Q: The target is a DUF2267 domain-containing protein from Micromonospora: MEYEQMIATVRQRADLGENEAVRSVQAVLSVLGERLAGQEADNLAAQLPERLNTSVTRNPQGRRWDIGDFLKHVGDREQVANADQVRLHAQAVLRTVAEALNDDERHDLLAQLPGGIIDLFGVPTPRG

The starting binder is a nanobody, numbered sequentially along its chain: QVQLQESGGGLVQAGGSLRLSCAASGNTSSIFWTGWYRQAPGKEREFVAGIYGSRTSYADSVKGRFTISRDNAKNTVYLQMNSLKPEDTAVYYCAAILSEGFAAYWGQGTQVTVSS

Computed backbone of the complex, before any changes:
């Protein structure tokens, strides 16, 4: 998936302007990269467009963020205070990133994430 | 939509075994990923094991003791849990992610309690 297509898809899914979408993509990739352990951040970055792969921040041990910490860090980095908007941005970016990965890398990514973050890769099941 | 139903939980002594089942119904041909997660009180649901096609992955804490498998004819994913420890006590959930839209569906959970 090319850079321009990825940004356009996020703009459509999150109803964002171009600058806001770039900020959201960069923020989510940065926080996601720090959440991943071992080589998974490098593997993720290798499948992204060159203009985005440097946004993946590394932490060798991986941060053990739950969904609340994850979204707080995304909001801080994209400079958005509204938690519901941050969640929508994160969902849009993670779905778009998952579509760009091959099946093996998608499997490896999903195997590192807790259930709360897994919900961000798809439309959440309605909660009674 | 997909519905998931876990079964096979219960009380077992340390060193024992259980087999969990995750039976899927509905649009099961779209399932891309099935994973087992577990949740101890006060904690987030953590990854246990996952399967896509013939590829499997395991959390380090269960590797060598748990085996995930799938019976496509029954639309059922299994988690064989051997050499159980008190630390394995949790509610176990299965989750499925569909290939279209990556929608995530969860079962209701099944309790596993391992006594010393």
């Amino acid at each position: 998936m090319e850079y321009e297509q990825m940004i356009a898809t996020v703009r459509q899914r999150a109803d964002l302007g171009e600058n806001e979408a770039v900020r959201s993509v960069q923020a989510v990739l940065s926080v996601l990269g720090e959440r991943l352990a071992g080589q998974e951040a490098d593997n993720l970055a290798a499948q992204l467009p060159e203009r985005l792969n440097t946004s993946v921040t590394r932490n060798p041990q991986g941060r053990r963020w739950d969904i609340g910490d994850f979204l707080k860090h995304v909001g801080d980095r994209e400079q958005v205070a509204n938690a519901d908007q941050v969640r929508l941005h994160a969902q849009a970016v993670l779905r778009t990133v998952a579509e760009a990965l091959n099946d093996d890398e998608r499997h490896d990514l999903l195997a590192q994430l807790p259930g709360g973050i897994i919900d961000l890769f798809g439309v959440p099941t309605p909660r009674g | 939509q997909v519905q998931l139903q876990e079964s096979g939980g219960g009380l077992v002594q340390a060193g024992g075994s259980l087999r969990l089942s995750c039976a899927a119904s509905g649009n099961t041909s779209s399932i891309f990923w099935t994973g087992w997660y577990r949740q101890a009180p006060g904690k987030e649901r953590e990854f246990v094991a996952g399967i896509y096609g013939s590829r499997t992955s395991y959390a380090d804490s269960v590797k060598g003791r748990f085996t995930i498998s799938r019976d496509n004819a029954k639309n059922t994913v299994y988690l064989q849990m051997n050499s159980l420890k008190p630390e394995d006590t949790a509610v176990y959930y299965c989750a499925a992610i569909l290939s279209e839209g990556f929608a995530a569906y969860w079962g209701q959970g099944t309790q596993v309690t391992v006594s010393s």

A: All structures and outcomes here are computed predictions, untested by experiment.

Q: What does Y52F+A103D do to the binder?

A: Binder Tyr52, in CDR2, lies against target Asp103 and hydrogen-bonds to it, while Ala103, in CDR3, grazes target Gly122 and Val123. The modelled interaction gets weaker, leaving the starting design as the incumbent. Phe52 contacts target Asp103 and His107 without that hydrogen bond, and the binder's new aspartate pairs with target Arg95. This salt bridge may not repay the lost bond and some lost packing on target Ala111 and Ile118.

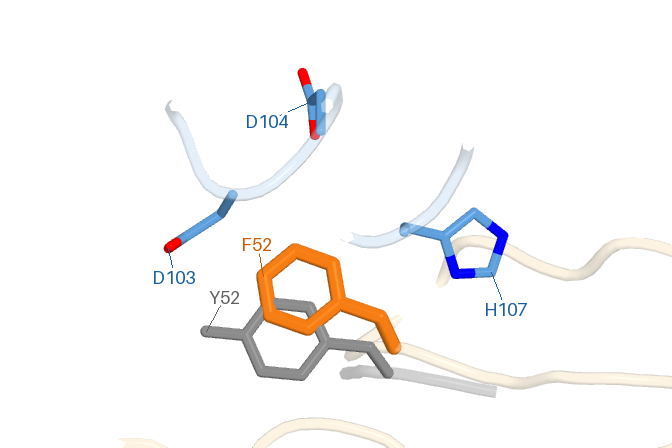
Y52F, with the old side chain gray, the new one orange, and target Asp103, Asp104 and His107 blue. The close-ups each come from a single predicted structure, whose polar contacts are dashed; a bond that most other predictions lack is treated as absent in the text.

Q: What about Y52W+R55V?

A: Alongside Tyr52, binder Arg55 rests on target His107, forms salt bridges with Asp104 and Asp108, and hydrogen-bonds to the Asp104 backbone. The pair is predicted to diminish binding sharply, and no reliable binding arrangement emerges. Removing a positive charge from this acidic patch is a plausible cause, though tryptophan's bulk could contribute.

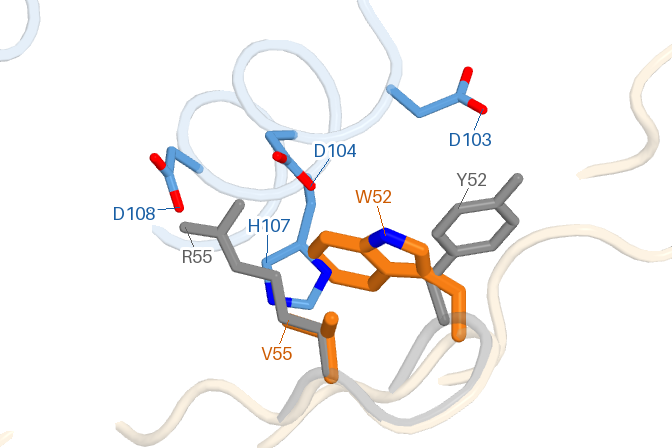
Y52W+R55V laid onto the earlier pose, beside target Asp103, Asp104, His107 and Asp108.

Q: And A104Y+Y105N, in CDR3?

A: Binder Ala104 brushes target Gly122 and Val123, and Tyr105 has no lasting contact. The modelled interaction gets much weaker. The binder's placement becomes uncertain, perhaps because tyrosine needs more room than position 104 offers.

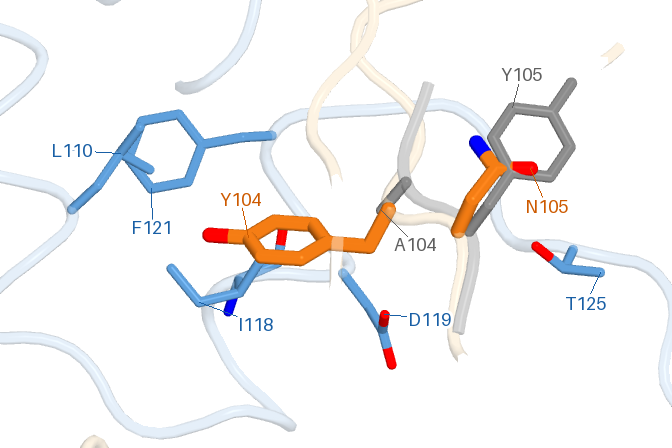
A104Y+Y105N superimposed on the earlier pose, near target Ile118, Asp119, Phe121 and Thr125.

Q: How does G50Y+A104V fare?

A: Binder Gly50 only just reaches target His107, and Ala104 sits lightly against target Gly122 and Val123. This round is predicted to diminish binding greatly. No dependable structure results, but enlarging small residues so near the target may cause crowding.

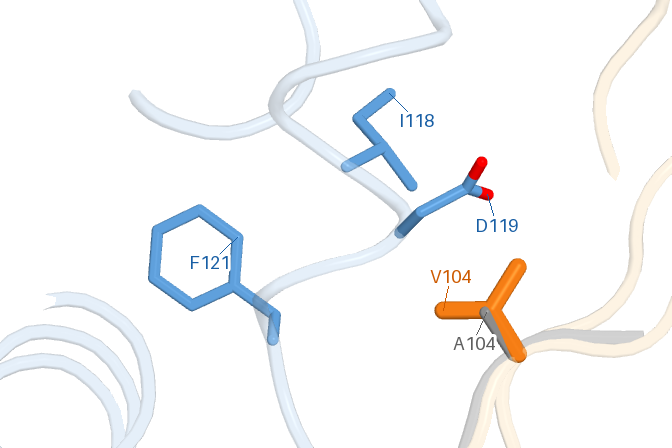
A104V with target Ile118, Asp119 and Phe121.

Q: What happens with I97V+G101S?

A: In CDR3, Ile97 nestles against target Leu110 and Ile118, while Gly101 skims target Arg95 and Phe121. The modelled interaction becomes far weaker, with no settled placement. Valine may cover the hydrophobic patch less well, although its effect cannot be separated from serine's.

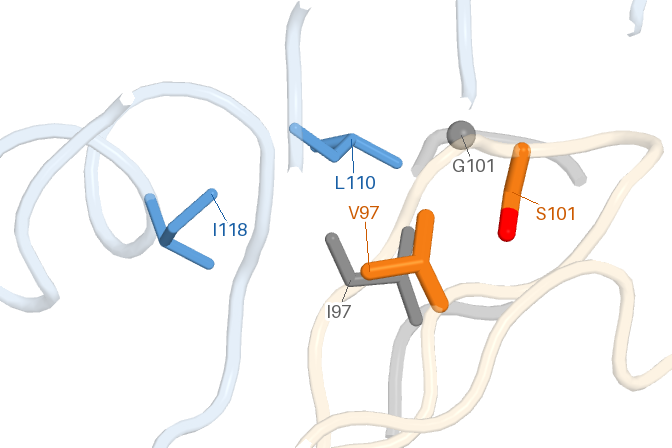
I97V+G101S with target Leu110 and Ile118.

Q: What comes of S57N+Y105F?

A: Binder Ser57, in CDR2, touches and hydrogen-bonds to target His107; Tyr105 has no regular partner. These substitutions are predicted to diminish binding. Asn57 keeps the bond and adds target Ala111, and Phe105 reaches target Val123. Meanwhile, binder Trp33 trades its Ala111 contact for a hydrogen bond to His107. These contacts do not readily explain the decline.

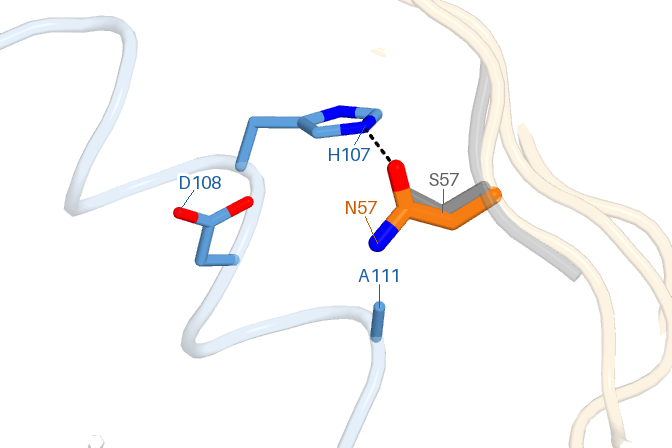
S57N beside target His107, Asp108 and Ala111.

Q: And S57M+G101Y?

A: Binder Ser57 bonds to target His107, and Gly101 lies at the fringe of target Arg95 and Phe121. Here the modelled interaction gets much weaker, and the new contacts are uncertain. Methionine lacks serine's hydroxyl, and either larger side chain could be hard to accommodate.

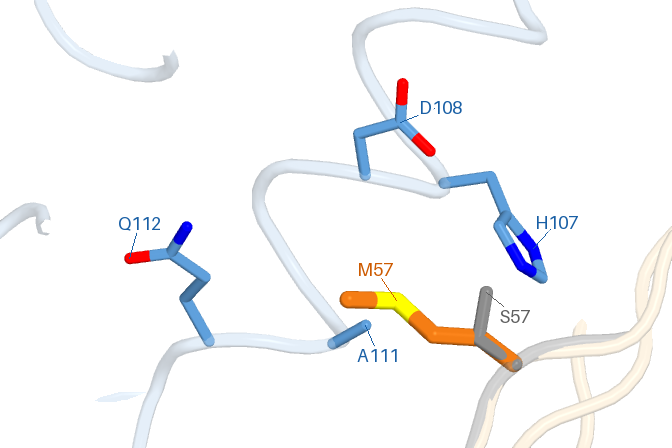
S57M laid onto the earlier pose, near target His107, Asp108, Ala111 and Gln112.

Q: What does G101L+Y105L do?

A: Binder Gly101 grazes target Arg95 and Phe121, while Tyr105 holds nothing consistently. The leucines are predicted to diminish binding severely, leaving no trustworthy arrangement. Lost contacts explain little here, so a change in CDR3 shape is one possibility.

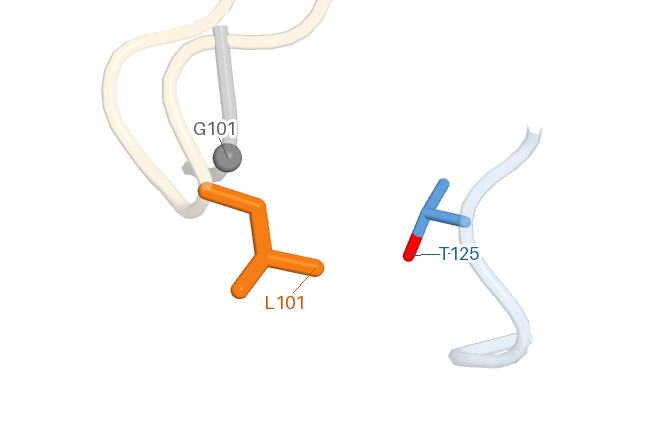
G101L with target Thr125.

Q: How about R55K+F102L?

A: Binder Arg55 bridges target Asp104 and Asp108, and Phe102, in CDR3, leans on target Ala98, Glu99, Arg106 and Phe121. The modelled interaction gets stronger, and this design becomes the incumbent. Lys55 keeps the Asp108 salt bridge and His107 contact, Leu102 keeps its neighbours except Phe121, and binder Trp33 again swaps Ala111 packing for a His107 hydrogen bond. Slimmer side chains that preserve charge and hydrophobicity may fit more easily, but neither substitution can be credited alone.

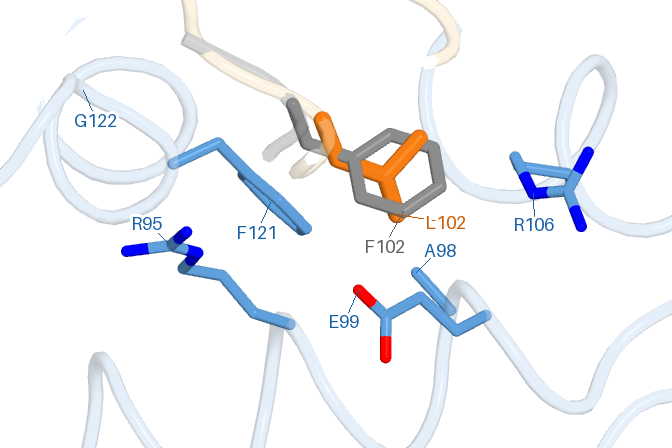
F102L among target Ala98, Glu99, Arg106 and Phe121.

Q: On that background, what about Y52L+I97Q?

A: Binder Tyr52 meets target Asp103 and His107, and Ile97 covers target Leu110 and Ile118. A far weaker modelled interaction follows, without a clear binding geometry. Polar glutamine probably suits that hydrophobic patch poorly, and leucine cannot make tyrosine's hydrogen bond.

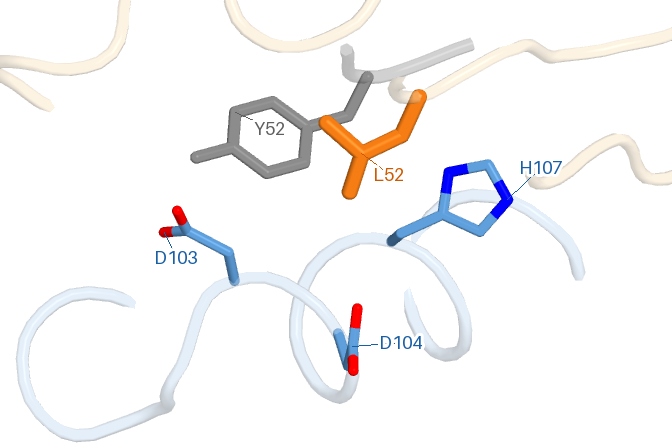
Y52L near target Asp103, Asp104 and His107.

Q: What is the effect of F32R+A103V?

A: Binder Phe32, in CDR1, presses against target Asp103, Arg106 and Leu110; Ala103 brushes target Phe121 and Val123. The change is predicted to diminish binding heavily. No reliable complex forms in the model, possibly because arginine replaces a hydrophobic ring with a positive charge beside target Arg106.

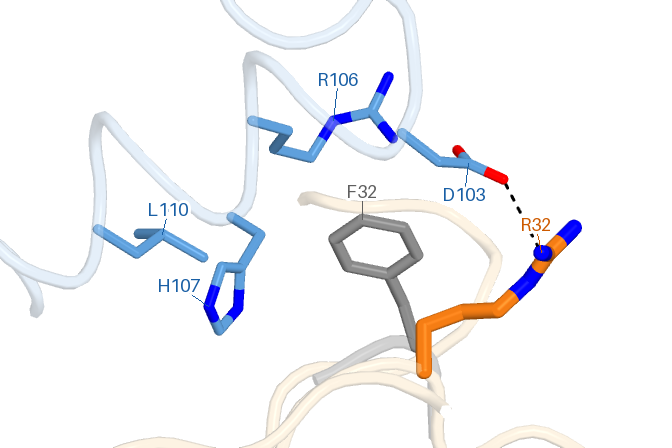
F32R with target Asp103, Arg106, His107 and Leu110.

Q: And Y52F+G101N?

A: Binder Tyr52 hydrogen-bonds to target Asp103, and the Gly101 backbone now bonds to target Arg95. The modelled interaction is essentially unchanged, so the incumbent stays. Phe52 loses its hydrogen bond but still touches target Asp103 and His107, and Asn101 preserves the backbone bond. Apparently neither the hydroxyl nor the glycine is indispensable.

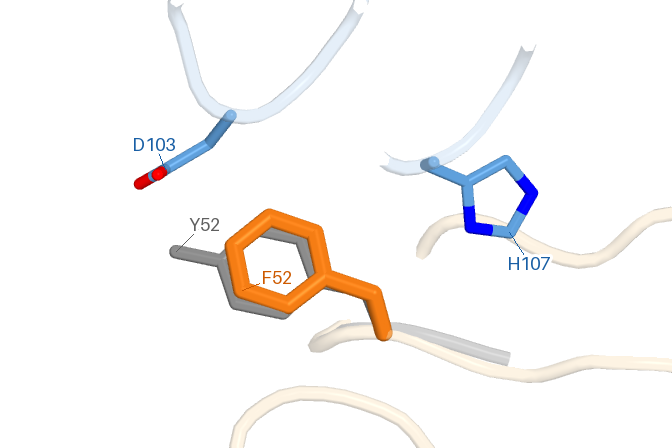
Y52F beside target Asp103 and His107.

Q: What about Y52F+S99Q?

A: Binder Tyr52 again contacts target Asp103 and His107, while Ser99, in CDR3, has no persistent partner. This combination is predicted to boost binding and becomes the incumbent. Phe52 rests only on target Asp103, and Gln99 makes no lasting contact, so the interface offers no clear explanation. The mixed results with Y52F suggest that the accompanying residues matter.

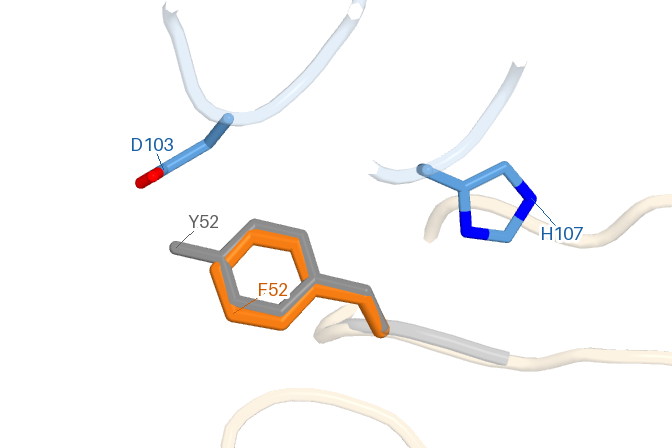
Y52F with target Asp103 and His107.

Q: From there, how does F52R+Y105W fare?

A: Binder Phe52 lies on target Asp103, and Tyr105 just reaches target Val123. The modelled interaction grows stronger, and both substitutions carry forward. Arg52 keeps the Asp103 contact and adds a salt bridge to target Asp104, while Trp105 settles against target Thr125. Better charge matching and the larger ring's reach plausibly outweigh packing lost elsewhere, at target Glu99, Gly116 and Phe121.

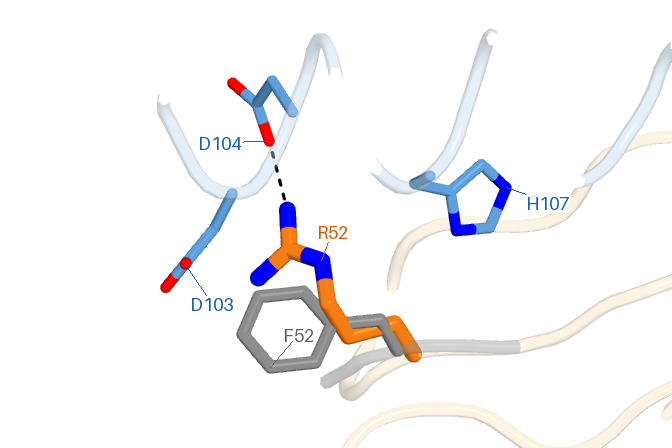
F52R near target Asp103, Asp104 and His107.

Q: What happens with R52F+K55R?

A: Binder Arg52 pairs with target Asp104; Lys55 bridges target Asp104 and Asp108 and bonds to the Asp104 backbone. Restoring the earlier residues is predicted to diminish binding sharply. Arg55 keeps the salt bridges but not the backbone bond, and Phe52 merely touches target Asp103. Since Trp105 is still present, this points to the value of the Arg52 and Lys55 combination.

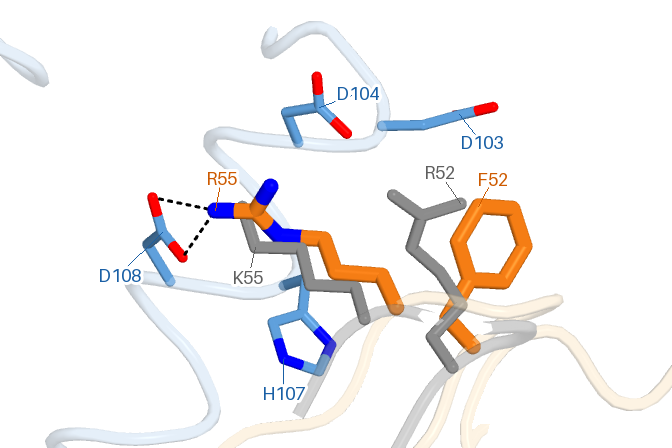
R52F+K55R beside target Asp103, Asp104, His107 and Asp108.

Q: And I51R+R52W?

A: Binder Ile51 skims target His107, while Arg52 engages target Asp103 and Asp104. The modelled interaction gets far weaker, and the binder's position is unresolved. Tryptophan cannot form the salt bridge, and arginine at 51, a position that usually faces into the nanobody fold, may disturb CDR2.

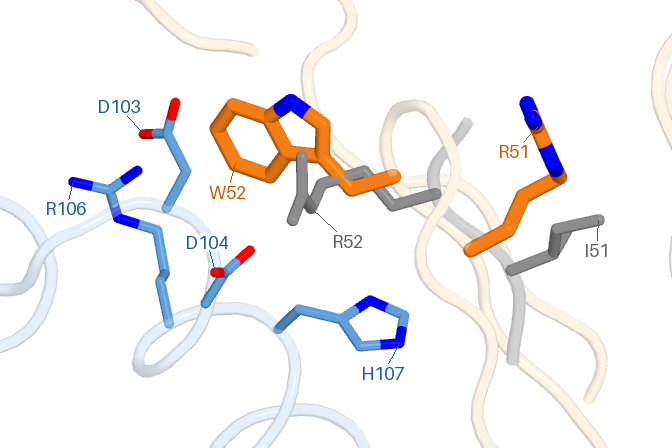
I51R+R52W with target Asp103, Asp104, Arg106 and His107.

Q: What does K55I+S57V do?

A: Binder Lys55 pairs with target Asp104 and Asp108, and Ser57 hydrogen-bonds to target His107. This round is predicted to diminish binding greatly. Ile55 hardly reaches target Asp104 and His107, Val57 touches target His107 and Ala111 without a hydrogen bond, and Trp105 leaves target Thr125. Hydrophobic contact seems a poor replacement for these polar links.

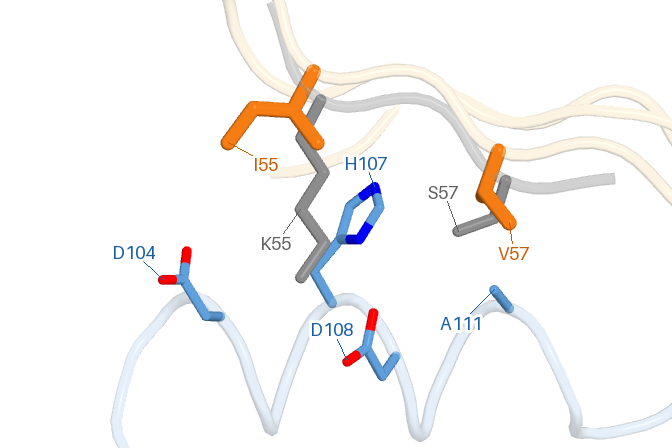
K55I+S57V near target Asp104, His107, Asp108 and Ala111.

Q: Which design is best overall?

A: The incumbent carrying Y52R+R55K+S99Q+F102L+Y105W has a confidently predicted interface and a much stronger modelled interaction than the start. Its sequence is: QVQLQESGGGLVQAGGSLRLSCAASGNTSSIFWTGWYRQAPGKEREFVAGIRGSKTSYADSVKGRFTISRDNAKNTVYLQMNSLKPEDTAVYYCAAILQEGLAAWWGQGTQVTVSS

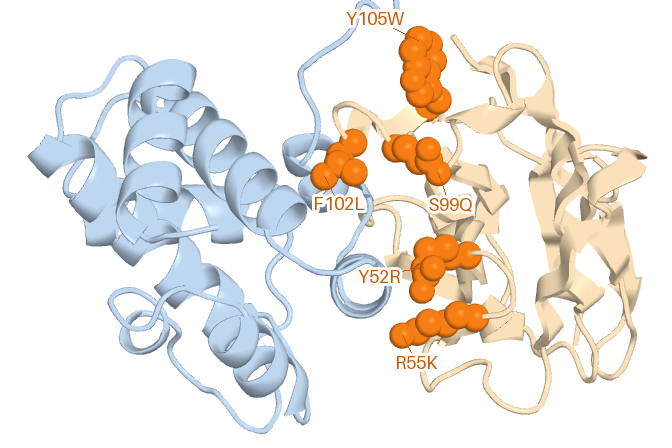
The final complex, with the target pale blue, the binder pale orange and side chains differing from the start as orange spheres.

Q: What does this target want from a binder?

A: The predictions favor positive side chains in CDR2, namely Arg52 and Lys55, facing target Asp103, Asp104 and Asp108, with small, polar Ser57 bonding to target His107. They also favor hydrophobic cover: binder Phe32 and Trp33 over target Leu110, Leu102 against target Ala98, Arg106 and Phe121, and Trp105 on target Thr125. Framework residues Tyr37, Glu44, Arg45, Phe47 and Trp106, never varied here, hold the target stretch from Ala111 to Asp119 through packing, hydrogen bonds and a salt bridge.

The predictions disfavor hydrophobic residues at binder positions 55 and 57, tryptophan or leucine at 52, arginine at 32 or 51, added bulk at 50 or 104, and a shorter or polar replacement for Ile97. Because every round changes a pair of residues, each single-position preference remains an inference.